Engineer: What surface does the minibinder have to cover on this Acinetobacter response regulator?

The target sequence is MIYIVEDSDLKVQKIESFLLTNNISSDQIMIFKSFQSGLKAILEYPPDLVILDMSIPTFDKNVDSREGRLRPLGGYDIMKKIAFKKIKTKVVILTQLEFFAEGIDIERISFDQLKKKCMESFPDIFLDCIYYSPSESSWYKSLLNYIHQ

The starting binder is QLPTLAELDARYGGLTLEELDEEDDALDAVMEAAEARGRYTDADDDAFKQVQSYIQDAAIRLQQ

Computed backbone of the complex, before any changes:
Amino acid sequence: MIYIVEDSDLKVQKIESFLLTNNISSDQIMIFKSFQSGLKAILEYPPDLVILDMSIPTFDKNVDSREGRLRPLGGYDIMKKIAFKKIKTKVVILTQLEFFAEGIDIERISFDQLKKKCMESFPDIFLDCIYYSPSESSWYKSLLNYIHQ
Amino acid sequence: QLPTLAELDARYGGLTLEELDEEDDALDAVMEAAEARGRYTDADDDAFKQVQSYIQDAAIRLQQ
Repeated sequence: MIYIVEDSDLKVQKIESFLLTNNISSDQIMIFKSFQSGLKAILEYPPDLVILDMSIPTFDKNVDSREGRLRPLGGYDIMKKIAFKKIKTKVVILTQLEFFAEGIDIERISFDQLKKKCMESFPDIFLDCIYYSPSESSWYKSLLNYIHQ
Repeated sequence: QLPTLAELDARYGGLTLEELDEEDDALDAVMEAAEARGRYTDADDDAFKQVQSYIQDAAIRLQQ
């Protein structure tokens, strides 16, 4: 079972197509578009792998509700909760962002610094941080390393 | 409107891991209910994030 936590419809479509092409059946893929919905699913029914965007909205958007604020480090906060709750799952971050900051404190974190921080903070959960570009396919090769079960 | 460190210490500072886990779940439920009523503000988000960060950091310290 693979969860995709990502709010961009185009990016979801590309990730899902990649998974289907690589022998992951559609009934093994679930898609969540917010911090709250993704986290709730991971905590209740832990998957084998989470493909996780770093920046995600707080709530799902629908016709009758607001999605809430964007969480620039929402993916990091999800991993922190997984670690706190001792949930057995693995996470790959797939993000288009090169720099990360939230209301800081002070430090803006580069892509490489974020990867190092995640490896140090979540060694039992975090597998990799992969840069996503919609115009390139290099992330396919990186992601392929983690989707085989 | 953000809670002070003294307030967080008083409320959460003596809790066990199990109690901290329960408090974190209760905050998740309150946040979900507030969103469902359309009453979740940016100020609420800041406060919930600060409280949950305190709880999770406290739990990590107890696990070491």

Analyst: It is a patch of helices and loops where phenylalanines lie among lysines and arginines. Every structure and every shift in binding here comes from a computational model, with nothing measured. The starting binder has no reliable placement on the target.

Engineer: The first step is Ile60Tyr, in the binder's third helix. What happens?

Analyst: Ile60 has no dependable contacts, and predicted binding is essentially unchanged. The placement stays uncertain with tyrosine, so the start remains our reference, the best design so far.

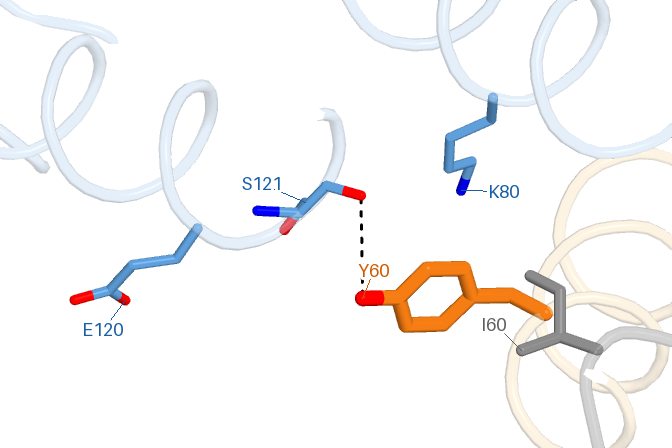
Ile60Tyr near target Lys80, Glu120 and Ser121, with the old side chain gray, the new one orange and target residues blue. Here and below, any dashes link polar atoms that lie close in one sampled model; the text counts only contacts that most of the models share.

Engineer: What about Asp28Tyr/Glu35Ser, in the second helix?

Analyst: Neither acid has an assignable partner yet. Computed binding goes down. Removing negative charge may be unhelpful against a basic surface, but there is no trustworthy structure to confirm it.

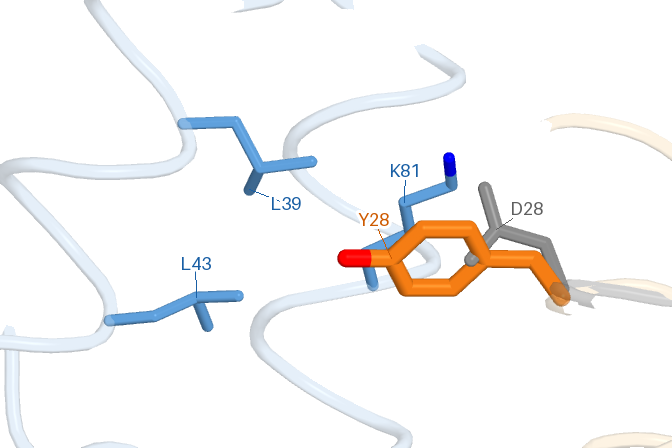
Asp28Tyr with target Leu39, Leu43 and Lys81, the old binder overlaid on the new pose.

Engineer: And Ala59Leu/Ile60Gln, in the third helix?

Analyst: The original contacts are again unknown, and the pair comes out behind in the prediction. The variant has no settled position either, so contacts cannot explain why.

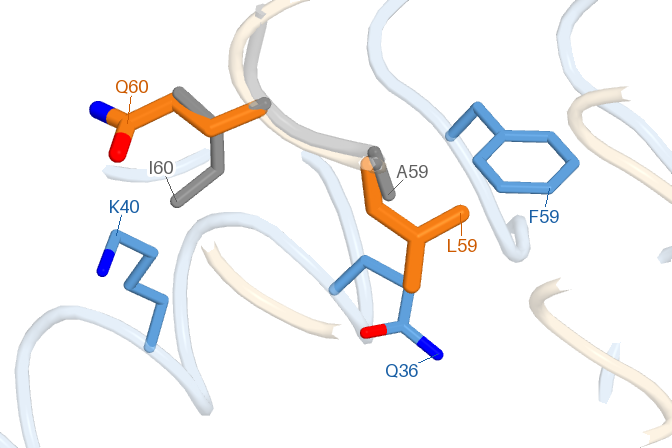
Ala59Leu/Ile60Gln with target Gln36, Lys40 and Phe59, the old binder overlaid on the new pose.

Engineer: How does Asp21Arg/Glu35Gln fare?

Analyst: Both are second-helix acids without established contacts. The predicted effect is about neutral, and the binder's position remains unresolved.

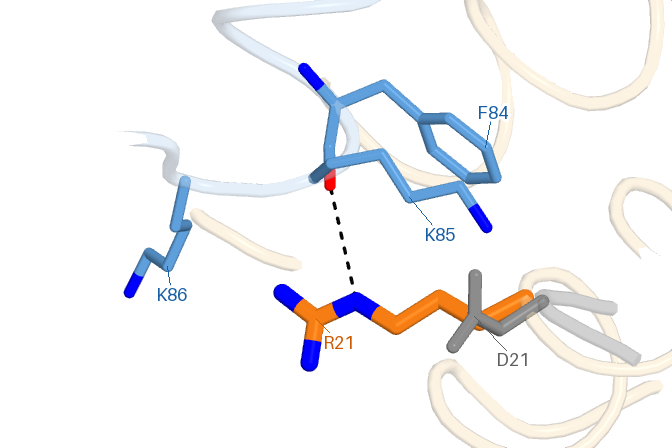
Asp21Arg with target Phe84, Lys85 and Lys86.

Engineer: What does Asp21Gly/Ile60Leu do?

Analyst: Neither old residue has a reliable partner. Predicted binding is improved, and this becomes the reference. The binder now has a credible placement, with Leu60 against target Lys80, Ala83 and Phe84, and Gly21 just brushing Phe84 and Lys85. Leucine plausibly suits that nonpolar patch of ring, methyl group and lysine stem, though the changes arrive together and neither can take sole credit.

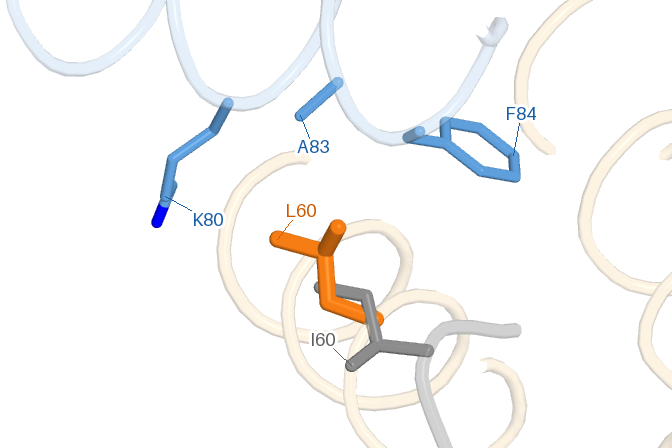
Ile60Leu with target Lys80, Ala83 and Phe84.

Engineer: From there, what about Asp24Met/Asp42Glu?

Analyst: Asp24, in the second helix, rests against target Lys81 and Phe84 and forms salt bridges with Lys81 and Lys85. Asp42, in the third, touches target Arg69. Predicted affinity decreases sharply, and the placement becomes unreliable. Methionine cannot replace those charge pairs, a likely cost, but the longer acid at 42 may also contribute.

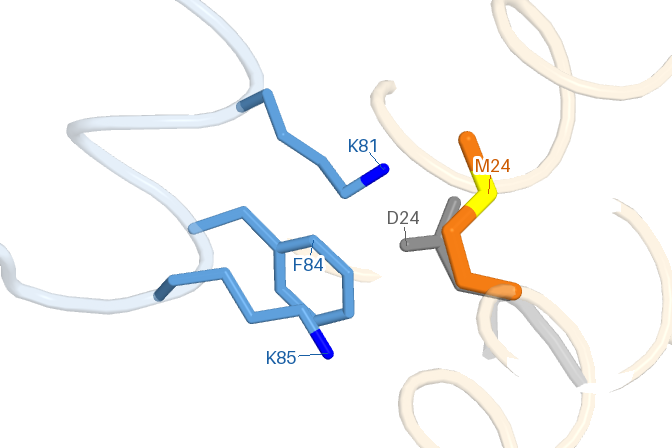
Asp24Met with target Lys81, Phe84 and Lys85, the variant overlaid on the earlier pose.

Engineer: And Leu17Ile, in the second helix?

Analyst: Leu17 lies against target Phe84. Predicted binding is about unchanged, so the reference stays. Isoleucine only grazes the ring, and the binder loses its Asp24 salt bridge to Lys85 and its Gln52 hydrogen bond to Arg71. Those contacts seem to have some slack.

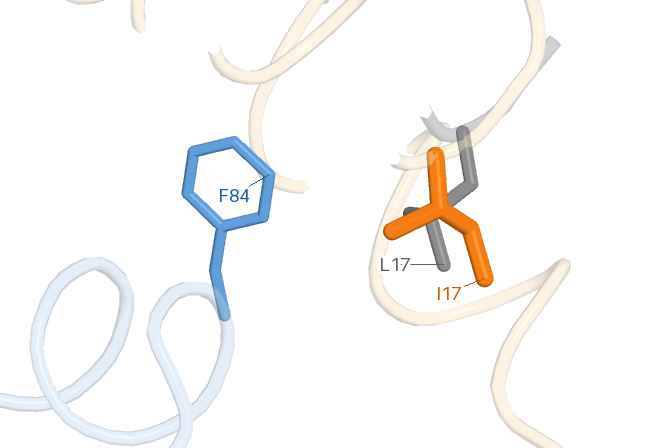
Leu17Ile with target Phe84.

Engineer: What comes of Asp45Gln/Lys49Glu/Asp57Trp/Ala59Phe?

Analyst: Along the third helix, Asp45 hydrogen-bonds to target Thr58, Lys49 leans on Arg71, Asp57 pairs with Lys80, and Ala59 meets Phe84. The predicted effect is strongly negative, with no dependable placement left. A lost salt bridge and crowding by two large rings are plausible causes, but the changes cannot be separated.

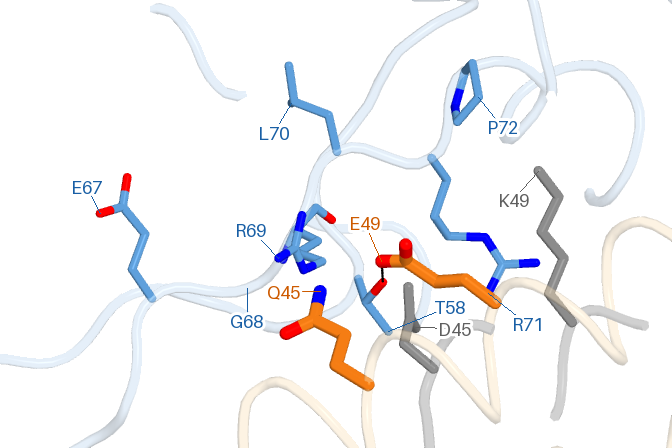
Lys49Glu/Asp45Gln with target Thr58, Glu67, Gly68, Arg69, Leu70, Arg71 and Pro72.

Engineer: How about Leu20Phe?

Analyst: Leu20, in the second helix, makes only glancing contact with target Phe84. Computed binding goes down. The new ring does sit against Phe84, so the contacts don't explain the loss, and more contact is evidently no guarantee of a gain.

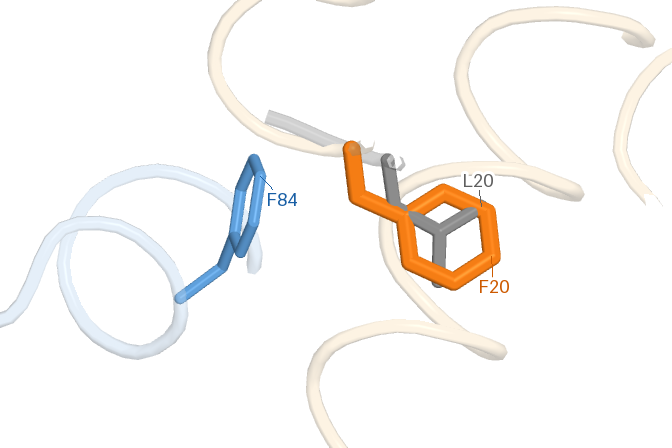
Leu20Phe with target Phe84.

Engineer: And Asp42Glu/Ala59Lys?

Analyst: Asp42 touches target Arg69, and Ala59 touches Phe84. This comes out far behind in the prediction, and the binder can no longer be placed with confidence. Lysine puts a long, positive side chain near a basic surface, which may be unfavorable. However, Asp42Glu has now appeared in two steep losses without being tried alone.

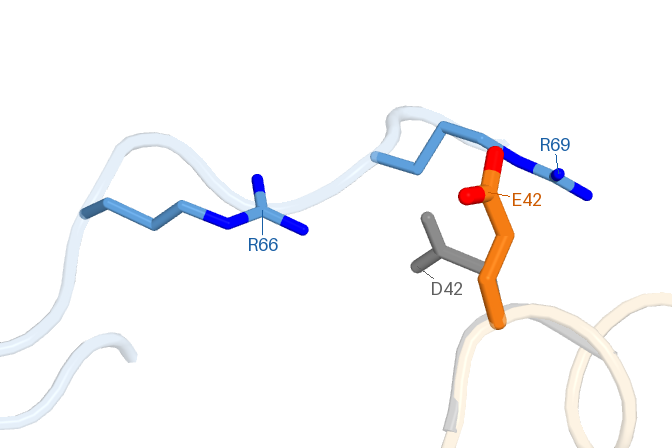
Asp42Glu with target Arg66 and Arg69, the variant overlaid on the earlier pose.

Engineer: What does Asp45Asn do?

Analyst: Asp45 hydrogen-bonds to Thr58 in a target loop. Predicted affinity increases greatly, making this the reference. Asn45 keeps that bond, lies against Arg69 and adds a hydrogen bond to the backbone of Leu70. An amide can donate hydrogen bonds where a carboxylate only accepts them, which probably suits this loop. Binder Met31 and Tyr40 also gain contact with target Thr58 and Arg69 respectively, while salt bridges from binder Asp24 to Lys85 and Asp46 to Arg69 disappear.

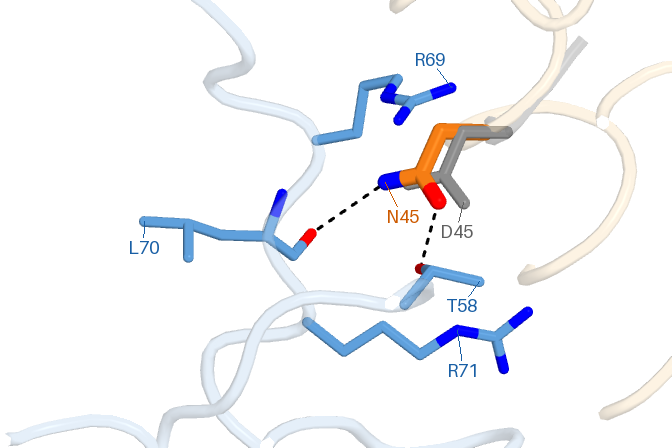
Asp45Asn with target Thr58, Arg69, Leu70 and Arg71.

Engineer: And the same swap in the second helix, Asp25Asn?

Analyst: Asp25 forms a salt bridge with target Lys85. Predicted binding is greatly reduced, and the placement turns uncertain. Asparagine is nearly the same size but neutral, so this single change suggests that position 25 needs the charge.

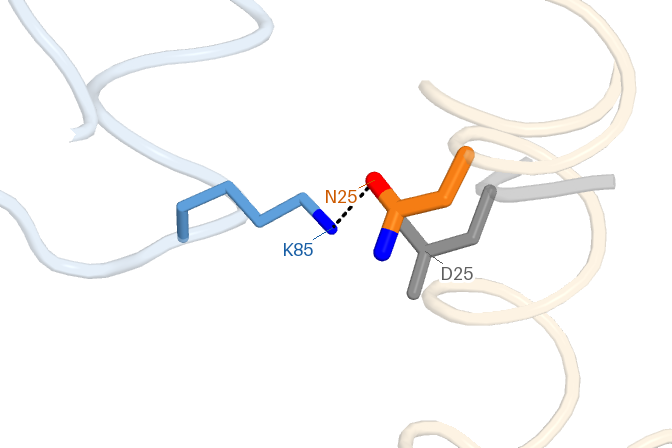
Asp25Asn with target Lys85.

Engineer: What about Lys49Gln?

Analyst: In this reference, Lys49 touches target Arg71 and Glu102, forming a salt bridge with the latter. The predicted effect is negative. Gln49 retains only Arg71. Elsewhere, binder Met31 leaves Thr58, and binder Asp57 settles against Lys80. Losing the charge pair may matter in this setting, though that doesn't make it indispensable.

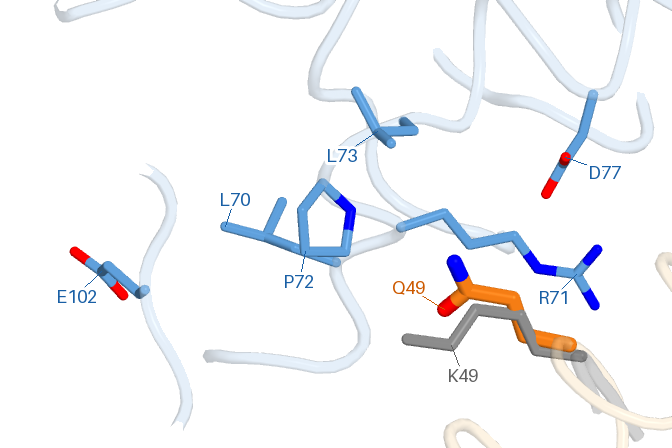
Lys49Gln with target Leu70, Arg71, Pro72, Leu73, Asp77 and Glu102.

Engineer: How does Gly21Asp/Gln52Asn/Gln56Glu fare?

Analyst: Gly21 skims target Phe84 and Lys85. In the third helix, Gln52 hydrogen-bonds to target Arg71, and Gln56 rests on Lys81 and Phe84. Computed binding goes down steeply. That is despite new salt bridges from Asp21 to Lys85 and from Glu56 to Lys81. The shorter Asn52 hardly reaches Arg71 or Lys81, and binder Asp24 stops packing against Lys81. The lost hydrogen bond or competition among acids for Lys81 could be responsible, but no change is isolated.

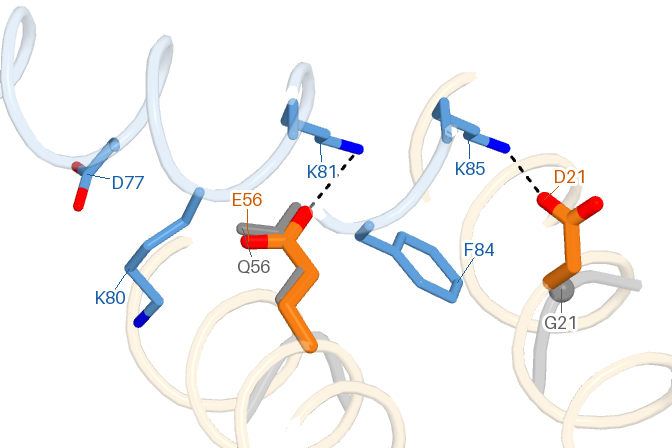
Gln56Glu/Gly21Asp with target Asp77, Lys80, Lys81, Phe84 and Lys85.

Engineer: And Leu20Ile/Lys49Arg/Gln56Val?

Analyst: Leu20 grazes target Phe84, Lys49 meets Arg71 and Glu102, and Gln56 touches Lys81 and Phe84. The trio comes out ahead in the prediction and becomes the reference. Ile20 sits more fully against Phe84, Arg49 preserves the lysine's contacts and salt bridge, and Val56 touches Lys80 as well as Lys81 and Phe84. Binder Asp24 loses contact with Phe84, and Met31 with Thr58. Compact nonpolar groups around Phe84 may help, though the arginine could too.

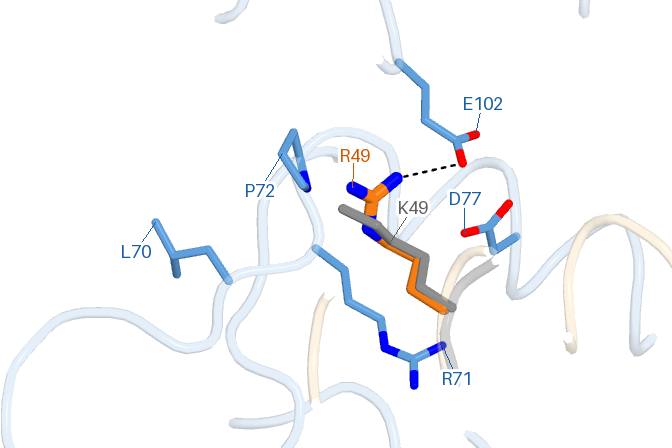
Lys49Arg with target Leu70, Arg71, Pro72, Asp77 and Glu102.

Engineer: What comes of Ile20Leu/Gly21Asp/Arg49Ala/Val56Ala?

Analyst: Ile20, Arg49 and Val56 have the contacts just described, and Gly21 still skims target Phe84 and Lys85. Predicted affinity increases, so this becomes the reference. Asp21 lies against Phe84 and pairs with Lys85, while Leu20 only brushes Phe84. Ala49 keeps just Arg71, and Ala56 just Lys80.

Binder Asp24 regains Phe84 and its Lys85 salt bridge, and Asp28 gains a hydrogen bond to target Gln36. Binder Glu32 and Gln63 lose contact with Phe59 and Phe84 respectively. Smaller side chains may let the second helix's acids seat better. Asp21 also featured in a steep loss, so its value may depend on its neighbors.

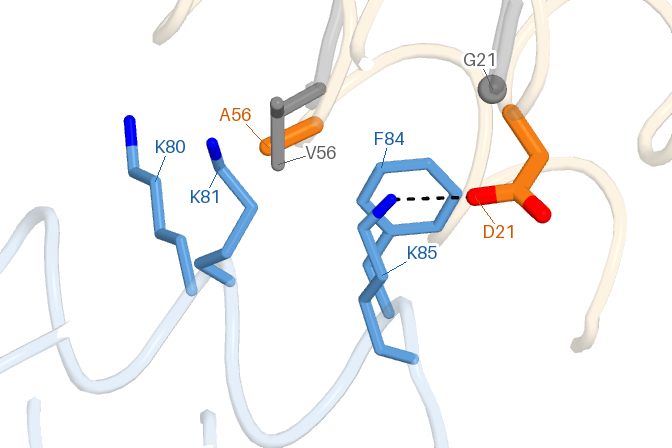
Val56Ala/Gly21Asp with target Lys80, Lys81, Phe84 and Lys85.

Engineer: Which design is best overall?

Analyst: That last reference, whose predicted binding is greatly improved over the start, with a confidently modelled interface. Its net changes are Asp45Asn/Lys49Ala/Gln56Ala/Ile60Leu.

Its sequence is QLPTLAELDARYGGLTLEELDEEDDALDAVMEAAEARGRYTDADNDAFAQVQSYIADAALRLQQ

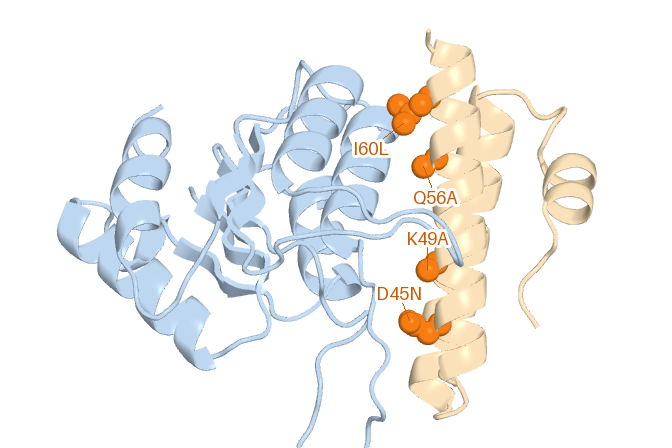
The final complex, with the target pale blue, the binder pale orange and side chains that differ from the start as orange spheres.

Engineer: So what does this target want from a binder?

Analyst: The predictions favor acids facing its basic residues: binder Asp21, Asp24 and Asp25 around Lys85, with Asp24 also reaching Lys81, plus Glu32 at Lys40, Glu35 at Arg69 and Asp57 at Lys80. They favor modest nonpolar side chains, Ala56, Ala59 and Leu60, over target Lys80, Ala83 and Phe84. At the target's loops, they favor binder Met31 and Tyr40 against Thr58 and Phe59, Gln52 reaching Arg71, and especially Asn45 bonding to Thr58 and the Leu70 backbone.

The single changes argue against neutralizing binder Asp25, or placing phenylalanine at 20 or glutamine at 49. Less certainly, the combined changes argue against removing the acid at 24, lengthening 42, shortening 52, adding an acid at 56, or putting bulky side chains at 57 and 59.